Mutations in a minibinder directed at flagellar assembly factor FliW

The surface covered by the binder was a group of β-strands and adjoining loops on flagellar assembly factor FliW from Chloroflexota. It combined nonpolar side chains, including leucine and methionine, with polar and acidic ones. The binder was a helical protein of 65 residues that faced this surface with its first helix, its third helix and the loop preceding the third.

Target sequence: MQRCDDPTVTLPAKEPSAMPNQLLERSLELTFPEGLVGYPEWSRFILEELPDGGPVAMLQSQDVEEISFLVTVPRLVCPSYAFDTPASVRQLLGLSAGQDPAALCMLVVRQDPLVITANLLGPLLYNPATGLAYQLVLSSSTYSAQHPVVPRGPGSRGD

Starting binder sequence: QSLLEKFVRQKVKPIIEKVRPGLSGEEIERVMEILRPYIELLMEDANNKEVIEEVERILREIFGQ

Folding the sequences together gives this model.
Amino acid sequence: MQRCDDPTVTLPAKEPSAMPNQLLERSLELTFPEGLVGYPEWSRFILEELPDGGPVAMLQSQDVEEISFLVTVPRLVCPSYAFDTPASVRQLLGLSAGQDPAALCMLVVRQDPLVITANLLGPLLYNPATGLAYQLVLSSSTYSAQHPVVPRGPGSRGD
Amino acid sequence: QSLLEKFVRQKVKPIIEKVRPGLSGEEIERVMEILRPYIELLMEDANNKEVIEEVERILREIFGQ
């Protein structure tokens, strides 16, 4: 199991952004019935792939035009990422028995110098079939809200 | 184009289309170049409401609205 603080963890270039194994549409409407943590009024979003962004997507608020976030698939930045989804959240998302939710984490990208962090403490869970979503806070975990993400070139392994 | 610039451009494009629907991809690129100073500000804070509002205001001036 690879630990989240492993400096060799990189963003893969070829994963689908945050969608399931198959992209059915260019965008997906997500509804957060309880909003985002701290912002219960931000409930409606569109999840869109970024052109040539690899596994990175944009989450655009439909309630507040200026609000959007970069997101990616958490296991791509932390391969050992795992947590239990509470039964109440599973019910809210409309998950079938045995179905796991899809997950996203928010990214913050700053430049000069280039710094990328992922919020692994507060994943966004969703059910692609229902479009329902929920931000879960993993308060009993050791996951960081500012997990470092190291961009590395394809040749770093063969040094 | 950096990942952050791609994100900001994708955020700005629907604002351009809202103010002036029907622009070609080439025309949108020209508008993006006019907006370069604002794109750079949004690369510092993509959710800056004042900059987003200024982008819309400038676009309405450009297109005579």
């Amino acid at each position: 199991m690879q630990r989240c603080d492993d400096p060799t963890v990189t963003l893969p270039a070829k994963e689908p952004s945050a969608m399931p194994n198959q992209l059915l549409e260019r965008s997906l409407e997500l509804t957060f019935p309880e909003g985002l943590v701290g912002y219960p009024e931000w409930s409606r979003f569109i999840l869109e792939e970024l052109p040539d962004g690899g596994p990175v997507a944009m989450l655009q608020s439909q309630d507040v035009e200026e609000i959007s976030f970069l997101v990616t698939v958490p296991r791509l930045v932390c391969p050992s990422y795992a947590f239990d989804t509470p039964a109440s959240v599973r019910q809210l998302l409309g998950l079938s028995a045995g179905q796991d939710p899809a997950a996203l984490c928010m990214l913050v990208v700053r430049q000069d110098p280039l710094v990328i962090t992922a919020n692994l403490l507060g994943p966004l869970l969703y059910n692609p079939a229902t479009g329902l979503a929920y931000q879960l806070v993993l308060s009993s975990s050791t996951y960081s809200a500012q997990h470092p993400v190291v961009p590395r070139g394809p040749g770093s392994r063969g040094d | 184009q950096s990942l952050l610039e791609k994100f900001v451009r994708q955020k700005v494009k629907p604002i351009i289309e809202k103010v002036r629907p029907g622009l070609s991809g080439e025309e949108i690129e020209r508008v993006m170049e006019i907006l370069r100073p604002y794109i750079e500000l949004l690369m510092e804070d993509a959710n800056n409401k004042e900059v987003i509002e200024e982008v819309e205001r400038i676009l309405r001036e450009i297109f005579g609205q």

All structures and effects on binding were computed, and none was tested by experiment. Each candidate carried one mutation and was compared with the baseline, meaning the best design up to that point, initially the starting sequence.

Candidate 1. Of the baseline and the Leu4→Trp variant, the better predicted binder was the baseline, by a wide margin. Leu4, near the beginning of the binder's first helix, had rested against target Gln111. With tryptophan there, the binder could not be placed reliably on the target. The indole may have been too bulky for a space that accommodated leucine.

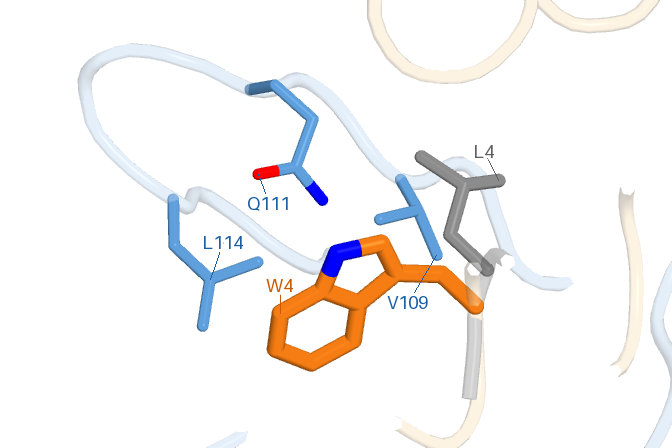
Binder Leu4→Trp, with the old side chain in gray, the new one in orange, and target Val109, Gln111 and Leu114 in blue. Each close-up shows one of several predicted models, with close polar atoms joined by dashes; the discussion ignores those that don't recur across predictions.

Candidate 2. The Tyr38→Glu variant was assessed next, and its predicted binding was far weaker than that of the baseline. Tyr38, in the binder's second helix, had made no consistent contact with the target, and the variant gave no dependable model of the complex. Contacts therefore did not explain the loss. One possibility was that replacing an aromatic ring with a charged group disturbed the binder's own fold.

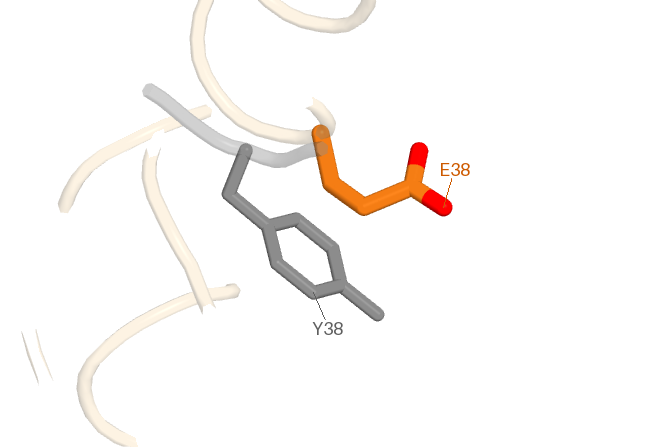
Binder Tyr38→Glu, superimposed on the baseline pose, with no target residue near enough to be drawn.

Candidate 3. In the presence of Lys49→His, modeled binding appeared diminished. Lys49, in the binder's third helix, had lain against Glu66 in a target loop, whereas the variant's position on the target was uncertain. Histidine is shorter than lysine and mostly uncharged at neutral pH, which plausibly made it a poorer neighbor for the glutamate.

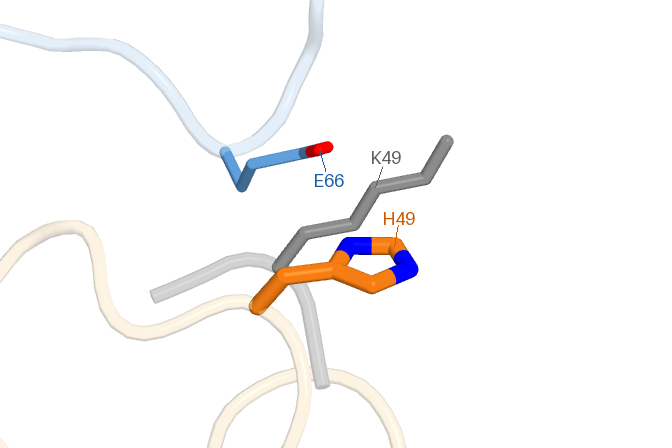
Binder Lys49→His beside target Glu66.

Candidate 4. Between the baseline and the Met43→Phe variant, neither was predicted to be the better binder. Met43, in the binder's second helix, only grazed target Gln111, and phenylalanine did the same. The larger nonpolar side chain apparently found no additional surface to cover, and methionine was retained.

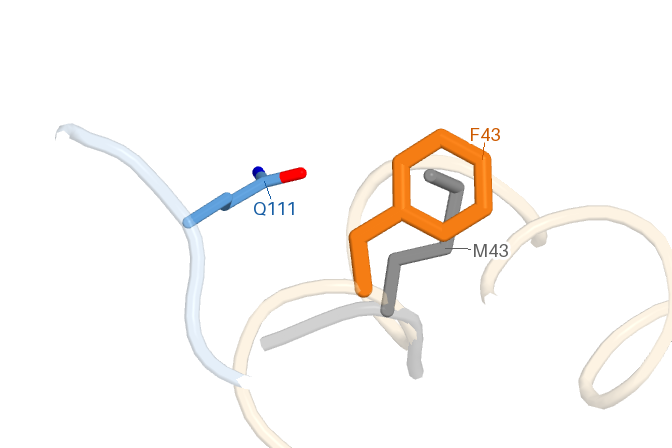
Binder Met43→Phe near target Gln111.

Candidate 5. For the Lys49→Glu variant, computed binding was weaker than that of the baseline. The mutation put a negative charge where the binder's lysine had packed against target Glu66, and no well-defined bound arrangement emerged. Repulsion between the two carboxylates was a reasonable explanation. Together with the histidine result, this suggested a preference for positive charge at this position.

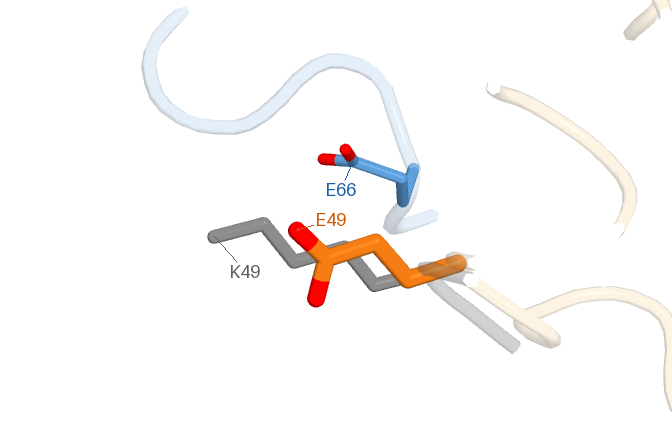
Binder Lys49→Glu beside target Glu66.

Candidate 6. With Pro14→Lys in place, predicted binding appeared enhanced. Pro14, in the binder's first helix, had no persistent partner on the target. The lysine reached target Glu48, Met58 and Gln60, packing against all three and forming a salt bridge with Glu48. Nearby, binder Gln10 lost its hydrogen bonds to target Glu48 and the Glu49 backbone but came to rest on target Pro51, while binder Lys6 gained packing against target Asp52. The new charge pair and packing probably outweighed the lost hydrogen bonds, and removing a proline from the helix may also have helped. This variant became the baseline.

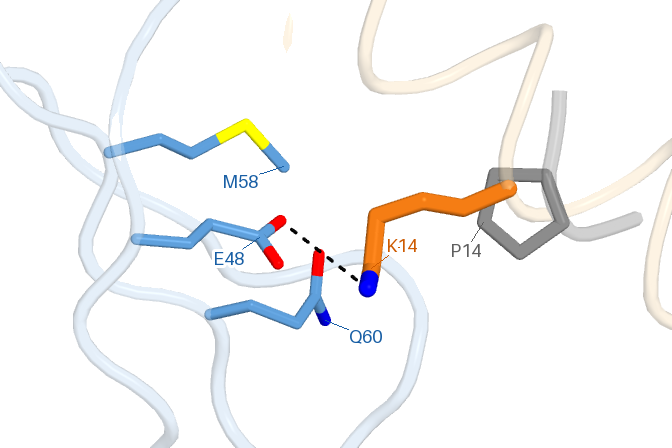
Binder Pro14→Lys with target Glu48, Met58 and Gln60.

Candidate 7. Of the new baseline and its Ile52→Val variant, neither had a clear advantage in predicted binding. Ile52, in the binder's third helix, lay against target Glu66, and valine preserved that contact despite having one carbon fewer. Either β-branched side chain seemed sufficient, and isoleucine stayed.

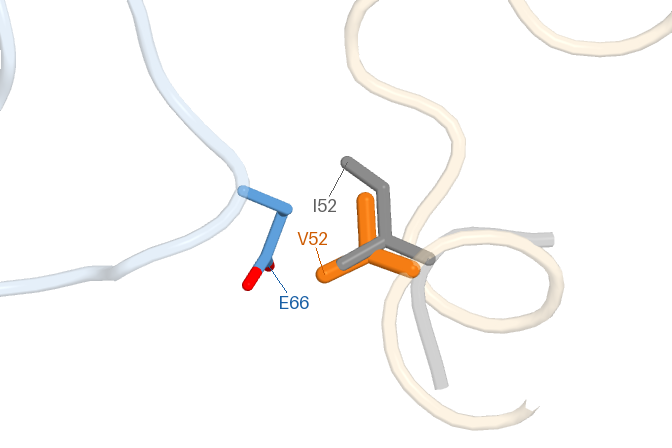
Binder Ile52→Val beside target Glu66.

Candidate 8. When the Glu56→Gln variant was assessed, its modeled binding was on par with that of the baseline. Glu56, in the binder's third helix, had held a negative charge close to that of target Glu65, and the neutral amide replaced this pairing with a hydrogen bond. Binder Lys11 also gained packing against target Ser68, but binder Lys14 lost its contact with target Met58. These changes may have offset one another, and the mutation was not carried into the next candidate.

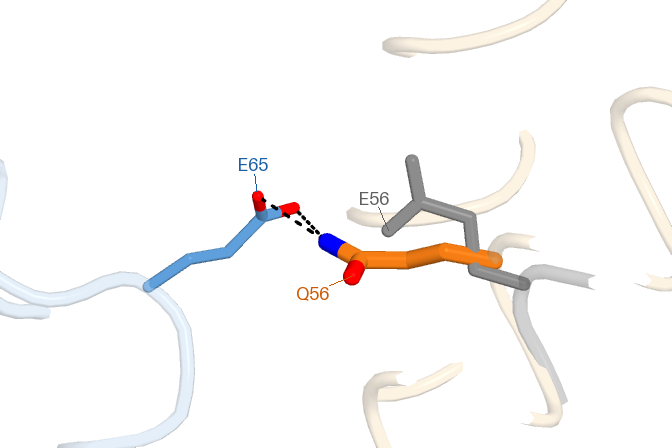
Binder Glu56→Gln opposite target Glu65.

Candidate 9. In the presence of Lys11→Tyr, computed binding appeared greatly diminished. Lys11, in the binder's first helix, had touched target Met58 and formed hydrogen bonds to target Ser68 and the backbone of target Glu66. The variant had no trustworthy placement on the target. A rigid phenol ring was presumably unable to reproduce the geometry of a flexible chain whose tip can donate several hydrogen bonds.

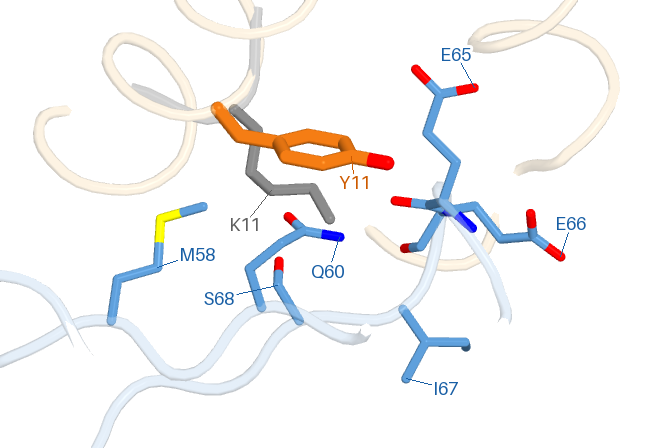
Binder Lys11→Tyr, superimposed on the baseline pose, with target Met58, Gln60, Glu65, Glu66, Ile67 and Ser68.

Candidate 10. Between the baseline and the Phe7→Thr variant, the baseline was by far the better predicted binder. Phe7 projected from the binder's first helix onto the target strands, covering Met58, Ser68, Phe69 and Leu70. With threonine, the model no longer settled on a convincing complex. This small, partly polar side chain probably could not cover the largely nonpolar patch beneath the ring.

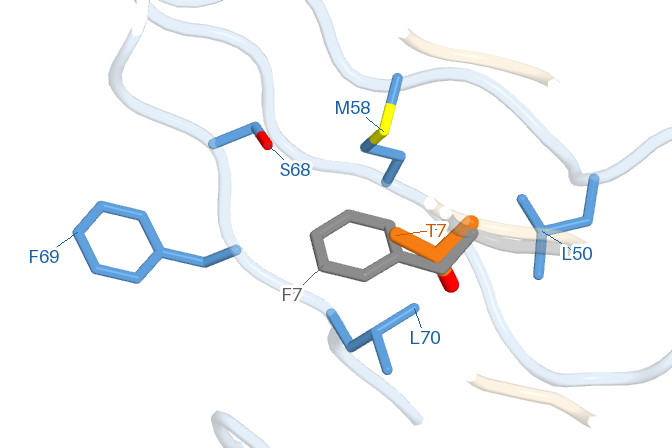
Binder Phe7→Thr with target Leu50, Met58, Ser68, Phe69 and Leu70.

Candidate 11. For the Lys49→Arg variant, predicted binding was comparable to that of the baseline. Arginine lay against target Glu66 as lysine had. Since histidine and glutamate had both fared worse, the position seemed to call for a long, positively charged side chain, with little distinction between the two that qualified. Lysine was kept.

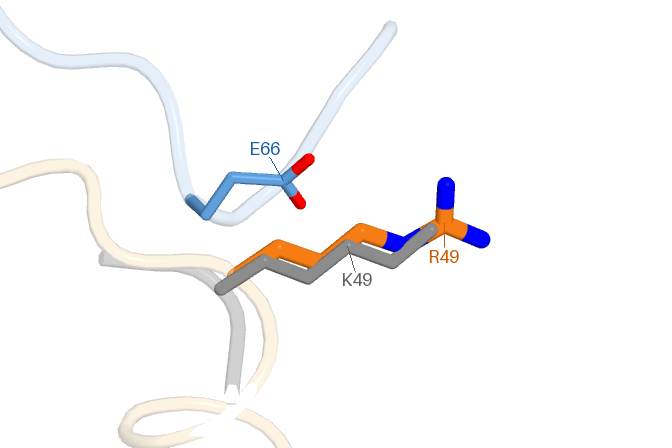
Binder Lys49→Arg beside target Glu66.

Candidate 12. With Gln10→Phe present, modeled binding appeared enhanced. Gln10, in the binder's first helix, had packed against target Leu50, Pro51 and Met58. Phenylalanine kept all three contacts and added one with target Glu48, although binder Lys6 no longer rested on target Asp52. The glutamine had already lost its hydrogen bonds to the target when binder Lys14 was introduced, so an aromatic ring likely suited these mostly nonpolar surroundings at little cost. The variant, carrying Phe10 and Lys14, became the baseline.

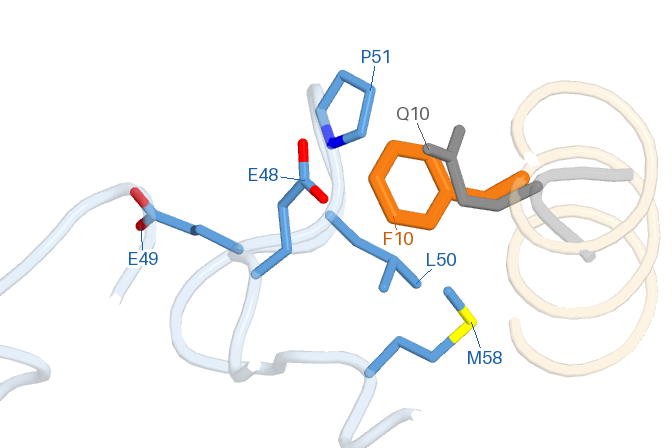
Binder Gln10→Phe with target Glu48, Glu49, Leu50, Pro51 and Met58.

Candidate 13. Of this baseline and its Glu56→Gln variant, the better predicted binder was the variant. As in candidate 8, a hydrogen bond to target Glu65 replaced the close approach of two negative charges, but this time no contact was lost elsewhere. The two backgrounds differed only at binder position 10, so Phe10 may have steadied the neighboring contacts enough for the relief of repulsion to count. Gln56 joined Phe10 and Lys14 in the baseline.

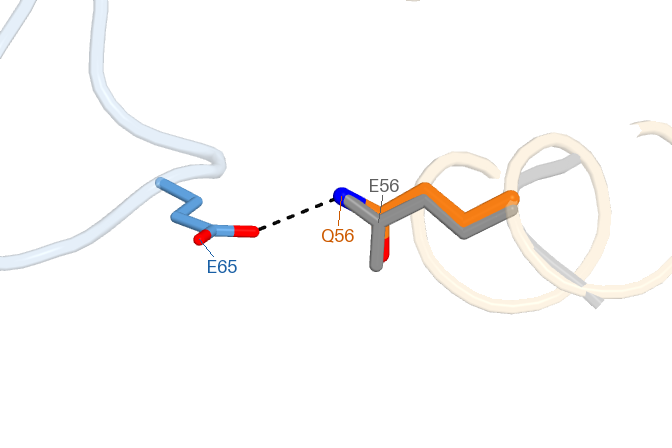
Binder Glu56→Gln with target Glu65.

Candidate 14. The Lys14→Gln variant was then assessed, and its computed binding was much weaker than that of the baseline. The binder's lysine had packed against target Glu48 and Met58 and formed a salt bridge with the former. Glutamine offered only a hydrogen bond to that glutamate. Because glutamine is well suited to helices, the earlier gain at this position probably reflected the charge and reach of lysine more than the removal of proline.

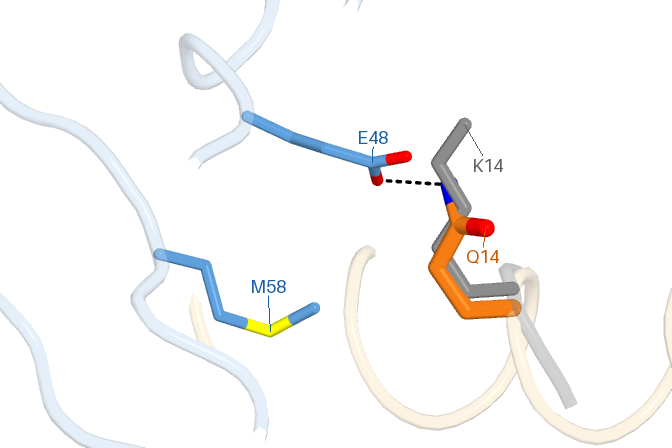
Binder Lys14→Gln with target Glu48 and Met58.

Candidate 15. In the presence of Leu3→Met, predicted binding appeared reduced. Leu3, at the start of the binder's first helix, had rested on target Leu70, and methionine kept that contact while also reaching target Ile116. However, binder Lys14 lost its packing against target Glu48 and Met58, and binder Asn47 lost its packing against target Glu66. The longer side chain may have shifted the binder, gaining locally at the expense of the wider interface.

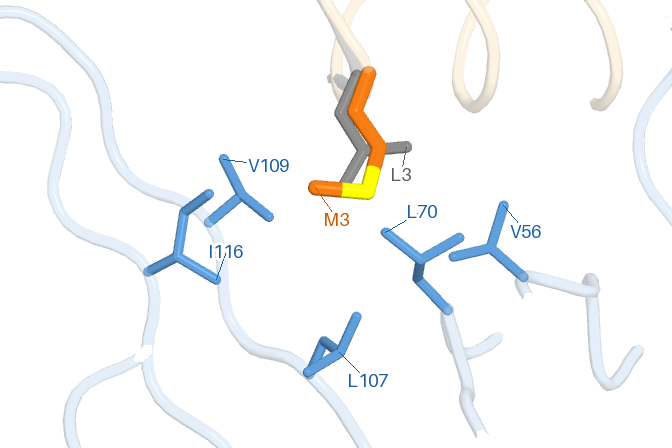
Binder Leu3→Met with target Val56, Leu70, Leu107, Val109 and Ile116.

Candidate 16. Between the baseline and the Lys11→Pro variant, the predictions strongly favored the baseline. Binder Lys11 had lain against target Met58 and Ser68, with hydrogen bonds to target Ser68 and the Glu66 backbone. No reliable binding mode was found for the variant. Proline cannot donate these hydrogen bonds and may also have distorted the first helix. As tyrosine had fared similarly, loss of the lysine's interactions was a likely common cause.

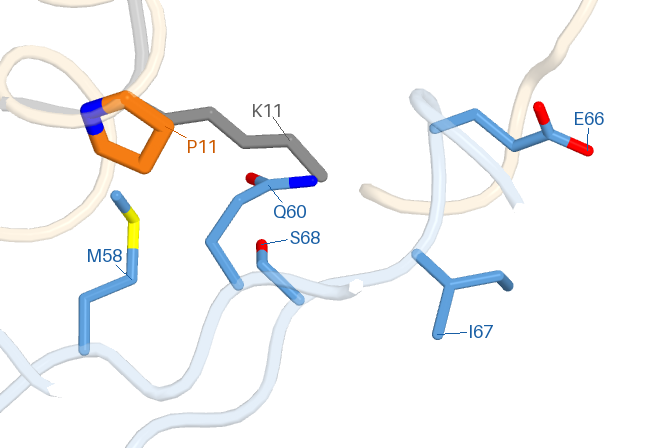
Binder Lys11→Pro, superimposed on the baseline pose, with target Met58, Gln60, Glu66, Ile67 and Ser68.

Candidate 17. For the Phe7→Met variant, modeled binding was far weaker than that of the baseline. Methionine still touched target Met58, Ser68 and Leu70 but lacked the ring's contact with target Phe69. Binder Lys14 also ceased to pack against target Glu48 and Met58. Nonpolar character alone thus seemed insufficient, and the broad, rigid ring may have helped to seat the rest of the helix.

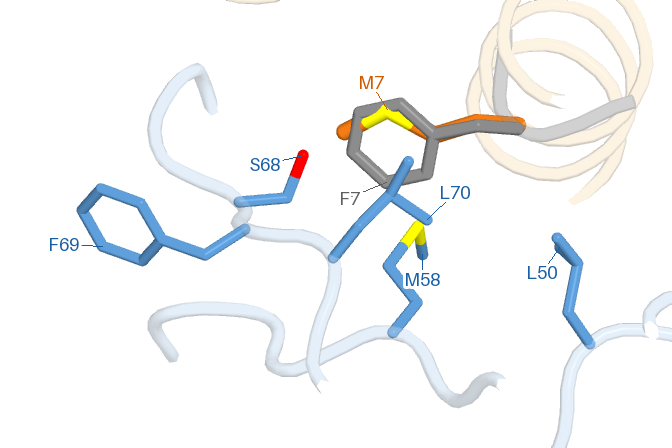
Binder Phe7→Met with target Leu50, Met58, Ser68, Phe69 and Leu70.

Candidate 18. With Phe7→Gln in place, computed binding appeared sharply diminished. Of the target residues under the ring, glutamine retained only Leu70. Binder Lys6 and Lys11 gained packing against target Asp52 and Glu66, respectively, while binder Leu4 lost contact with target Val109 and binder Lys14 with target Met58. Taken with the threonine and methionine results, this pointed to a need for a large aromatic side chain here.

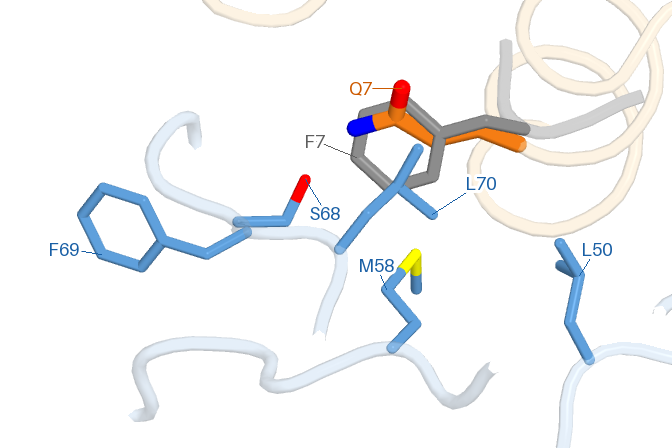
Binder Phe7→Gln with target Leu50, Met58, Ser68, Phe69 and Leu70.

Candidate 19. Of the baseline and the Met43→Leu variant, neither was expected to bind appreciably better. The methionine in the binder's second helix had merely brushed target Gln111, and leucine made no lasting contact with the target. As with phenylalanine, exchanging nonpolar residues at this peripheral position seemed to matter little, and the baseline was unchanged.

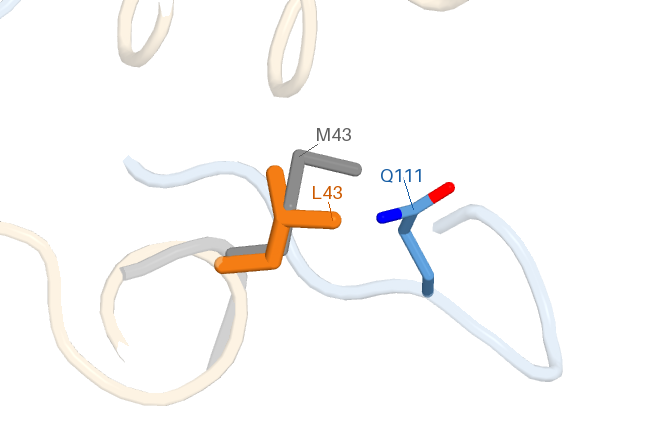
Binder Met43→Leu near target Gln111.

The best design overall was candidate 13, which combined Gln10→Phe, Pro14→Lys and Glu56→Gln. It was predicted to bind far better than the starting design, and its interface was modeled with confidence.

Final binder sequence: QSLLEKFVRFKVKKIIEKVRPGLSGEEIERVMEILRPYIELLMEDANNKEVIEEVQRILREIFGQ

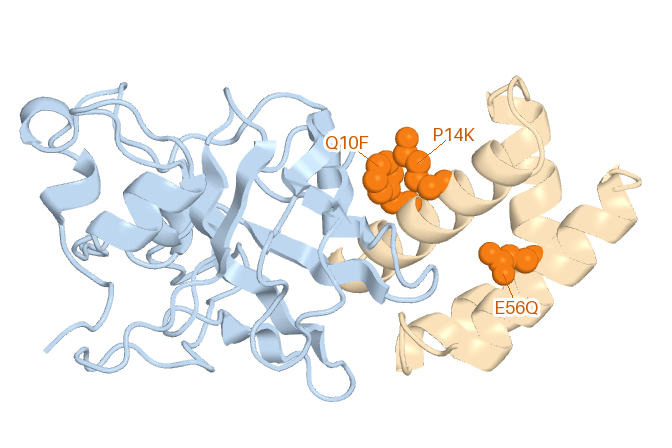
The whole final complex, with the target in pale blue, the binder in pale orange, and the side chains that differ from the start as orange spheres.

Overall, the predictions favored a binder whose first helix presented aromatic rings and lysines to the target strands. Binder Phe7 covered target Met58, Ser68, Phe69 and Leu70, and binder Phe10 extended the packing to target Leu50 and Pro51. Binder Lys11 supplied hydrogen bonds to target Ser68 and the Glu66 backbone, while binder Lys14 paired with target Glu48. Leucine was preferred to the longer or bulkier replacements tried at binder positions 3 and 4.

Along the target's acidic loop, the predictions favored lysine or arginine at binder position 49 and, once binder Phe10 was present, a neutral amide at position 56, with isoleucine or valine serving equally at position 52. Binder Lys18 formed a salt bridge with target Glu65, and binder Asn47 a hydrogen bond to the backbone of target Ser68, although neither was varied. The changes that the predictions argued against were placing acidic side chains beside target Glu65 and Glu66, removing the ring at binder position 7, replacing the lysines at binder positions 11 and 14, and exchanging binder Tyr38 for glutamate, even though it lay outside the interface.